Binding a cytidyltransferase-like domain with a minibinder

The target was a cytidyltransferase-like domain-containing protein.

Target sequence: MDKKFNTIDWRKSVIILSGGFDPIHKGHMRMFREASNLGHQVIVGLNSDDWLTRKKGKPFMKFYERKEILEGIKYISNVVKFDDSDDTARSLIHQVRSTYNGGMFNHDWEGNNPTGRKDYEIYFANGGDRGKGNTPEMDTCRKLDVTMLWNIGGGKIQSSSWLINGGKDE

Starting binder sequence: MVNNSFIKDPSQDWIDEQVAMLLAAGGETPEGKKLKKLYKKNLKLVKKARKTGGRPTVALLQDILDSKNDVYDAIDELEAAIEAAQ

Folding the sequences together gives this model.
Amino acid sequence: MDKKFNTIDWRKSVIILSGGFDPIHKGHMRMFREASNLGHQVIVGLNSDDWLTRKKGKPFMKFYERKEILEGIKYISNVVKFDDSDDTARSLIHQVRSTYNGGMFNHDWEGNNPTGRKDYEIYFANGGDRGKGNTPEMDTCRKLDVTMLWNIGGGKIQSSSWLINGGKDE
Amino acid sequence: MVNNSFIKDPSQDWIDEQVAMLLAAGGETPEGKKLKKLYKKNLKLVKKARKTGGRPTVALLQDILDSKNDVYDAIDELEAAIEAAQ
């Protein structure tokens, strides 16, 4: 069944965001503000220092400093650590699904993929720097009954690396 | 109980405020005219969502996110154009 015709219910919606947020900038604030409008619970999966090291050489701020900053933002419900060793948010999506709808795949005794609804609707939201279509999390979202959203907070006009380099591409 | 989804929209409130401020400063520039056009499209979609009583379809929600993306880009372009003219 095509979920795009389902209606969103803010009180039952959980919005997953992920990123390094190193450093945070206005594009991130747009994203957080929009996520808070989409769902009652906004869960931010914060990437590890090791992930930042693989992506850009070293973190500008260490994990617990980045976490403390994010926890001060009124639009965010929780900031959580997750296993990002595969450079994806797959484990974050599993973690949130398990937290809010508790192991629905553990109840399928016939080996069927259950299509039943849970009390919460979970959305994995992507900023405008990700193209619609094929991302590494797409299959995981499909399997776990998580709806993907795109263009949350608009396009990427600044990046954390760009800000660190004084606003210039190198 | 009142469902406050899309009745209270801090993201749209921020957009509305930024658009008003930036158009006052540069509304007659090409960037300002572009922002005006995209913002009108965004407002049409938001109005449609509000008519649902705060329960838009996921498809309508995605249309709104896409329209906000266009507005954010146009805001940033106009802001840069105003700054460059100073």

All structures were computed, and each outcome came from comparing predictions rather than measurements.

The first trial, N4D/R55H, brought no appreciable departure from the starting design in predicted affinity. In one binder loop, Asp4 only grazed target Trp10, as Asn4 had. In another, His55 gave up Arg55's salt bridge to target Asp9, but removed a positive charge near target Arg11 and hydrogen-bonded to the backbone of target Ile8. These effects may have offset each other. Neither mutation was kept.

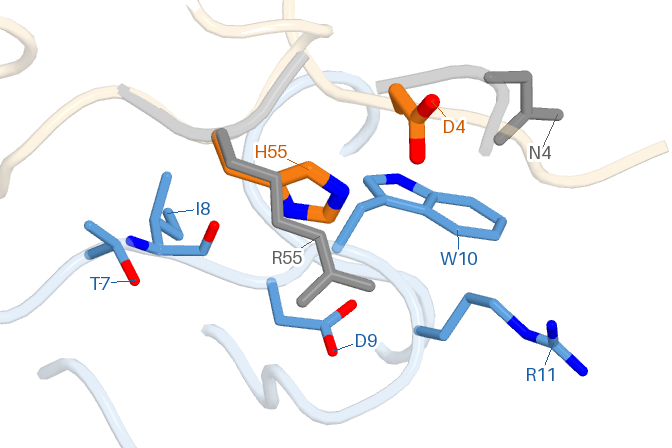
N4D/R55H near target Ile8, Asp9, Trp10 and Arg11, with old side chains gray, new ones orange and target residues blue. These views use one predicted model apiece and draw its polar contacts as dashes; some don't hold up in repeat predictions, and the text doesn't count them.

Judged against the best design so far, L65F/K68L gave far weaker predicted binding and was dropped. On the binder's third helix, Leu65 had nestled against target Glu34, Leu38 and Leu149, while Lys68 formed a salt bridge with that glutamate. The mutant could not be placed reliably on the target. Crowding by the larger ring, loss of the charge pair, or both could have been responsible.

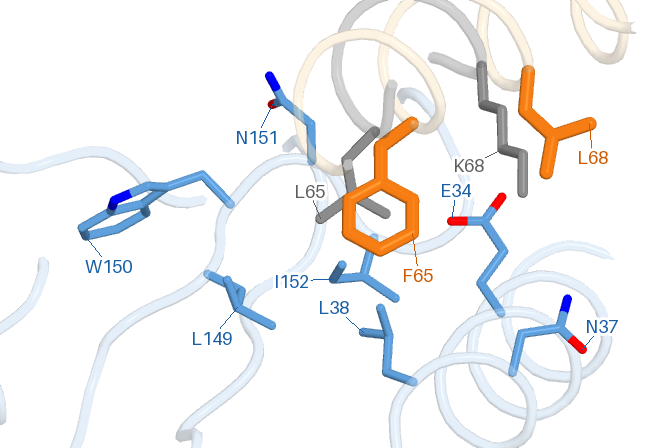
L65F/K68L near target Glu34, Leu38 and Leu149.

According to the prediction, V58E decreased binding, so it was set aside. Binder Val58, at the start of the third helix, had made backbone hydrogen bonds with target Lys4 and Asn6. Glu58 kept only the bond to Asn6 and rested against that residue instead of Lys4. Compact, branched valine perhaps held the two backbones together better. Binder Asp66 also lost its salt bridge to target Lys132, although that had happened in the first trial without an overall cost.

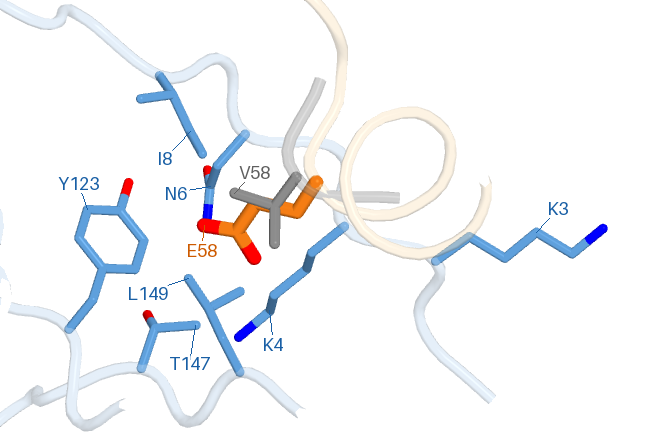
V58E near target Lys4, Asn6 and Ile8.

The next trial concerned S5M, and predicted binding held about steady. Serine and methionine both lay against target Trp10 from this binder loop position, so the longer, greasier side chain seemed to add little. Ser5 stayed.

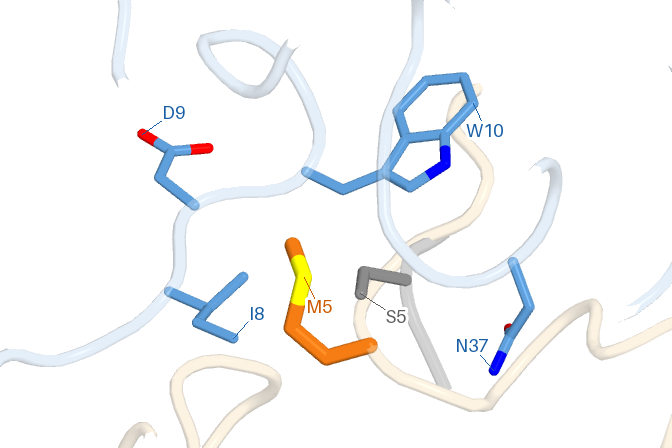
S5M near target Trp10 and Asn37.

Had A59E been adopted, it would have roughly matched the best design so far in modelled binding. On the binder's third helix, either residue touched target Lys4 and formed a backbone hydrogen bond with it. Such bonds need no particular side chain, and the added acid made no salt bridge.

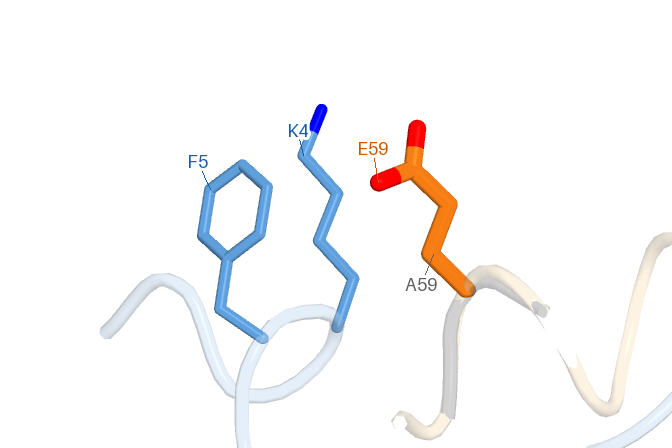
A59E beside target Lys4 and Phe5.

T57W was predicted to be about neutral for affinity and was not retained. Binder Thr57, in the loop before the third helix, had leaned on target Phe5, whereas Trp57 merely brushed target Thr7. Binder Val58 also lost its backbone bond to target Lys4. The contacts did not explain why these losses were tolerated, but the result suggested that losing this bond was not the whole story for V58E.

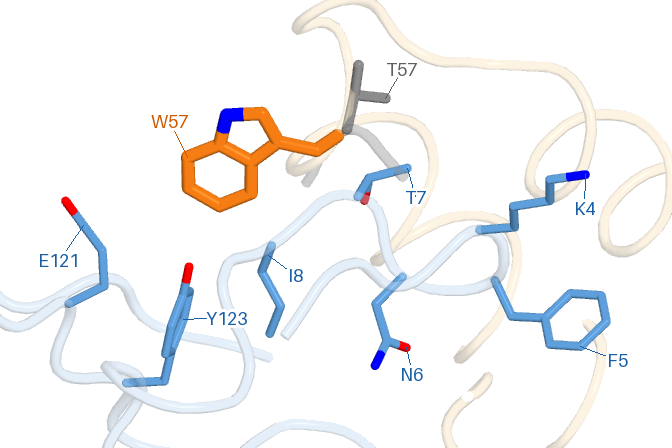
T57W near target Lys4, Phe5 and Thr7.

For D9N/D76N, predicted affinity declined, and the pair was discarded. In the binder loop, Asn9 kept Asp9's hydrogen bond to target Asn37, though it fitted less closely against it. On the third helix, binder Asp76 had formed salt bridges with target Lys26 and Arg30 and touched Ile157; neutral Asn76 offered only a hydrogen bond to Arg30. The lost charge pairs were a plausible cause, but neither mutation was tested alone.

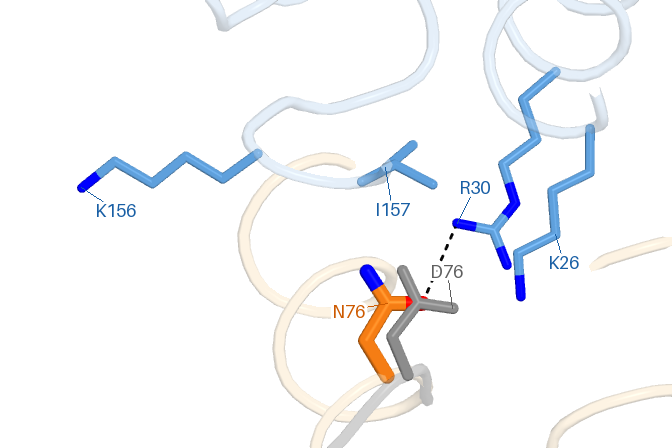
D76N near target Lys26, Arg30 and Ile157.

Compared with the best design so far, K68R conferred essentially no change in predicted binding and was left out. Arginine preserved the salt bridge from the binder's third helix to target Glu34. Around that glutamate, binder Tyr72 gained a hydrogen bond while binder Ser11 lost one. Either positive side chain appeared to serve.

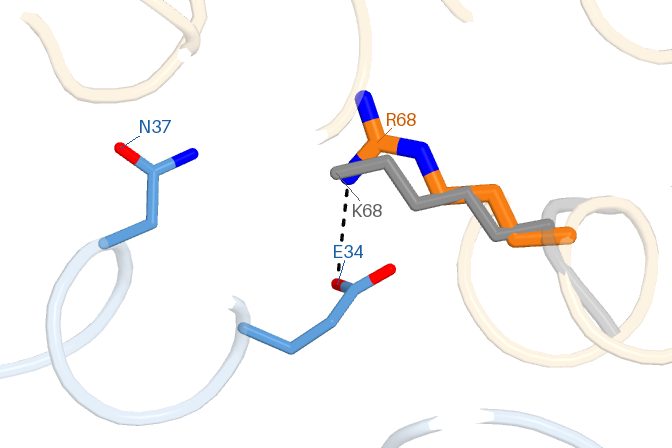
K68R beside target Glu34 and Asn37.

In the model, Q62L/L65F decreased binding sharply and was rejected. On the third helix, binder Gln62 had hydrogen-bonded to the backbone of target Trp150, which a leucine side chain cannot do. No dependable bound structure emerged. Both variants containing Phe65 had now fared badly, casting suspicion on a bulky ring beside target Leu38 and Leu149 without isolating its effect.

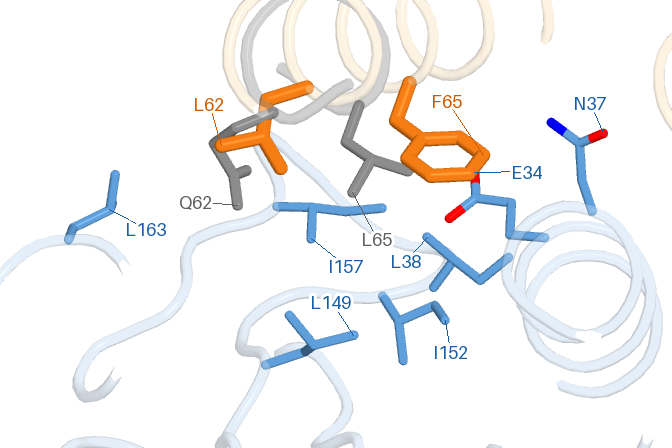
Q62L/L65F near target Glu34, Leu38, Leu149 and Ile152.

Next came D9S, and predicted binding improved. Binder Asp9, in the loop before the first helix, had held a negative charge close to target Glu34. Serine kept the hydrogen bond to target Asn37 without that charge, probably relieving repulsion. Asn9 had removed the charge too, but any benefit may have been masked by D76N. D9S was carried forward.

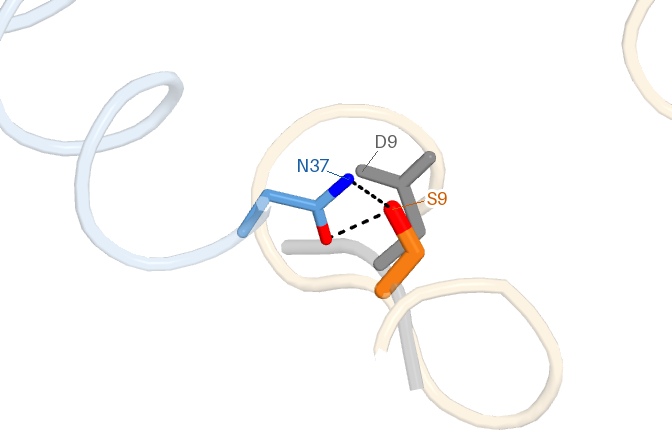
D9S beside target Asn37.

Adding Y72E would have made a far poorer predicted binder, so the best design so far stood. From the third helix, binder Tyr72 had lain across target Arg30, Gly153 and Gly154 and hydrogen-bonded to Glu34. The mutant's placement was uncertain. Glycines leave backbone exposed for a flat ring to cover, and glutamate presumably sacrificed that fit while bringing a like charge toward Glu34.

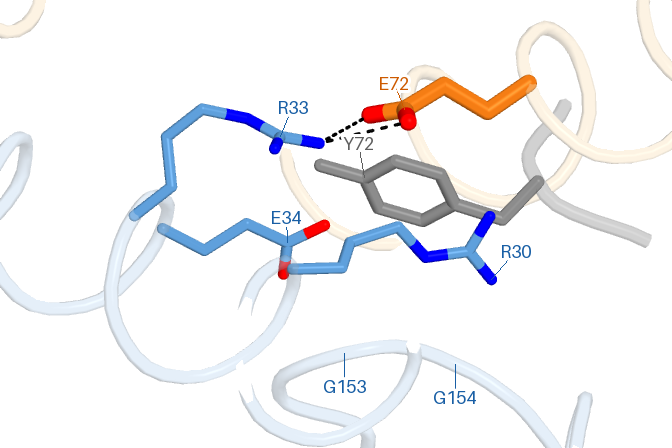
Y72E near target Arg30, Glu34, Gly153 and Gly154.

F6Y was predicted to enhance affinity and joined D9S. Binder Phe6, a loop residue, had scarcely reached target Asn37, whereas Tyr6 settled against target Trp10. Neighboring binder Ser5 lost its contacts with Asn37, suggesting that the loop had shifted and that the new aromatic contact outweighed the loss. The contacts showed no direct role for the added hydroxyl.

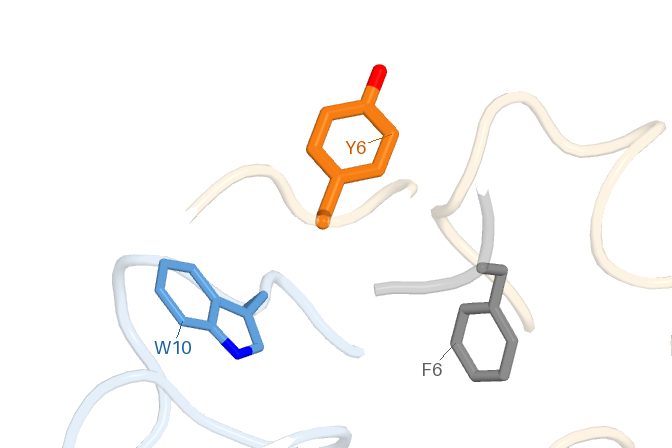
F6Y beside target Trp10, with the old binder laid onto the new pose.

With S11Y/Y72D, computed affinity fell steeply, and neither mutation was kept. Binder Ser11, on the first helix, had sat against target Arg33 and Glu34 and hydrogen-bonded to the latter, so tyrosine may have been too large there. Asp72 removed the binder ring that covered target Arg30, Gly153 and Gly154. There was no trustworthy pose to inspect, but Y72E suggested that an acid at position 72 could suffice to explain the fall.

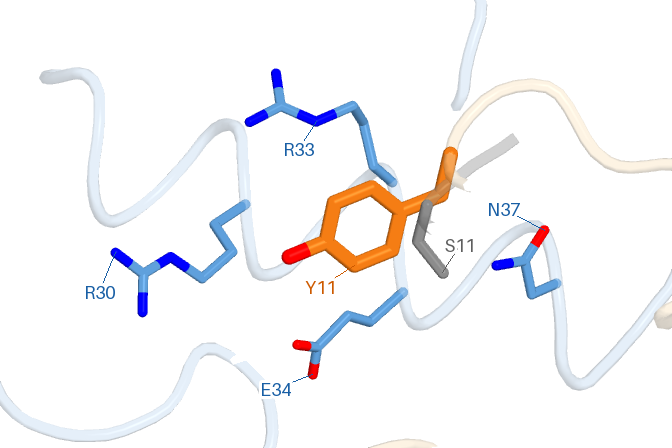
S11Y near target Arg30, Arg33, Glu34 and Asn37.

Judged against the best design so far, S11A/N69A conferred better predicted binding, and both mutations were carried forward. Binder Ala11 lost serine's hydrogen bond to target Glu34 but still touched Arg33 and Glu34 and kept its backbone bond to Asn37. On the third helix, binder Ala69 contacted target Gly154 as well as Asn151, which Asn69 had already touched. Binder Tyr72 also gained packing and a hydrogen bond with Glu34. Smaller side chains may have allowed a closer fit, though neither mutation could be credited alone.

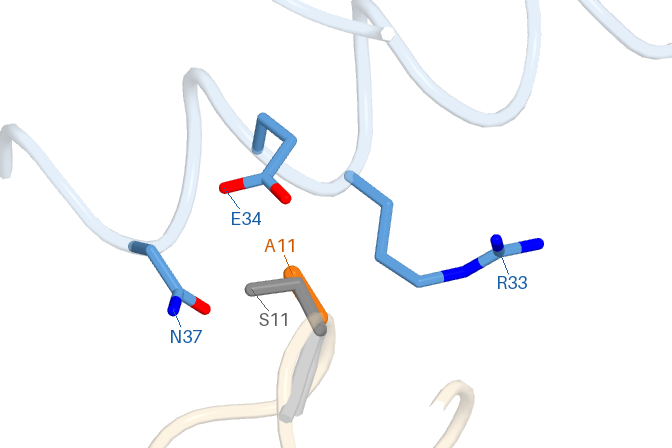
S11A near target Arg33, Glu34 and Asn37.

According to the prediction, V2E left binding essentially unaffected, and it was not adopted. Neither residue at this loop position near the binder's amino terminus made lasting contact with the target. Binder Ala11 lost its backbone bond to target Asn37 at no evident cost.

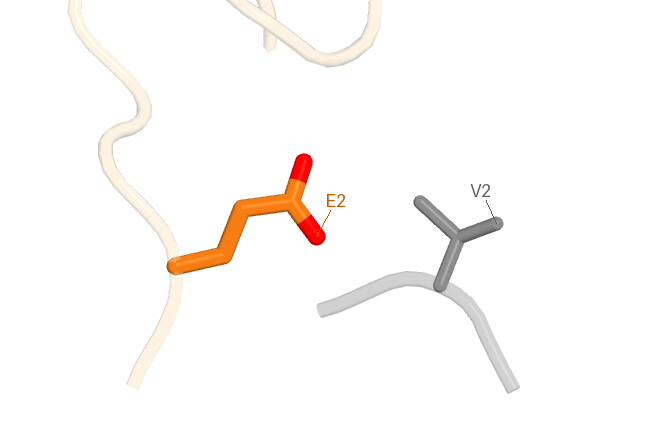
V2E, with the old binder laid onto the new pose and no target residue near enough to draw.

When the mutation was K68S, predicted binding worsened, so Lys68 stayed. Binder Ser68 still touched target Glu34, but a hydrogen bond replaced the salt bridge, and binder Ala11 lost contacts with target Glu34 and Asn37. Since arginine had been tolerated, this position seemed to need a long, positive side chain.

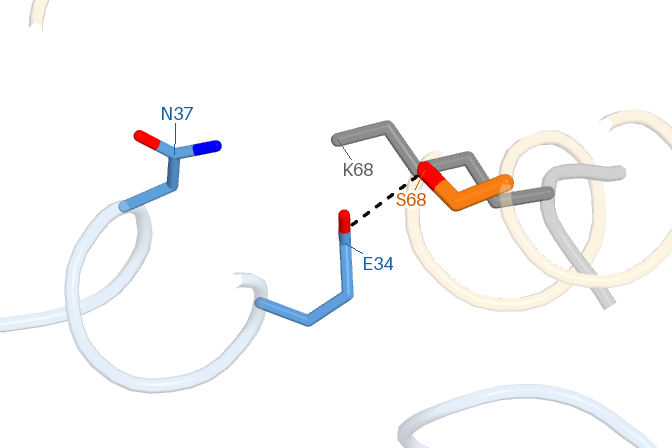
K68S beside target Glu34 and Asn37.

The best design overall carried F6Y/D9S/S11A/N69A and was predicted to bind far better than the starting design.

Final sequence: MVNNSYIKSPAQDWIDEQVAMLLAAGGETPEGKKLKKLYKKNLKLVKKARKTGGRPTVALLQDILDSKADVYDAIDELEAAIEAAQ

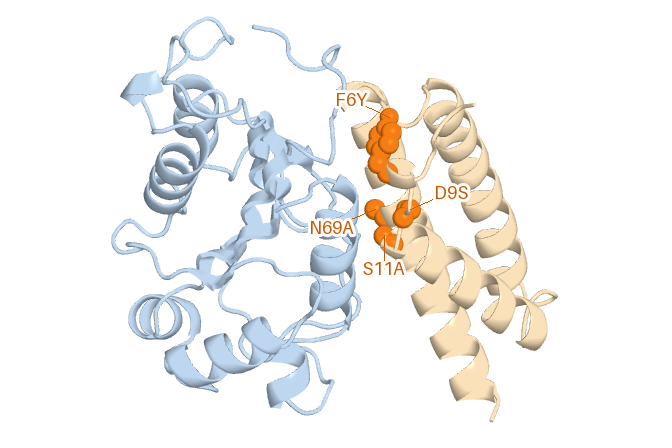
The whole final complex, with the target pale blue, the binder pale orange and side chains that differ from the start as orange spheres.

For this target, the predictions favored an interface carried mainly by the binder's third helix. There, Val58 paired with the backbone of target Lys4 and Asn6, Gln62 bonded to the backbone of target Trp150, and Leu65 supplied an aliphatic side chain for target Leu38 and Leu149. Farther along, they favored lysine or arginine at 68 for target Glu34, tyrosine at 72 over target Arg30 and Gly153, and probably an acid at 76 for target Lys26 and Arg30. Around this core, they preferred binder Tyr6, a neutral hydrogen-bonding serine at 9, and alanines at 11 and 69 taken together.

Binder positions 2, 4, 5, 55, 57 and 59 tolerated the mutations tried without predicted gain. The predictions argued against acids at binder positions 9, 58 and 72 and a short, neutral residue at 68. Less certainly, because the evidence came only from paired mutations, they also argued against a bulky ring at 65 and removing the charge at 76.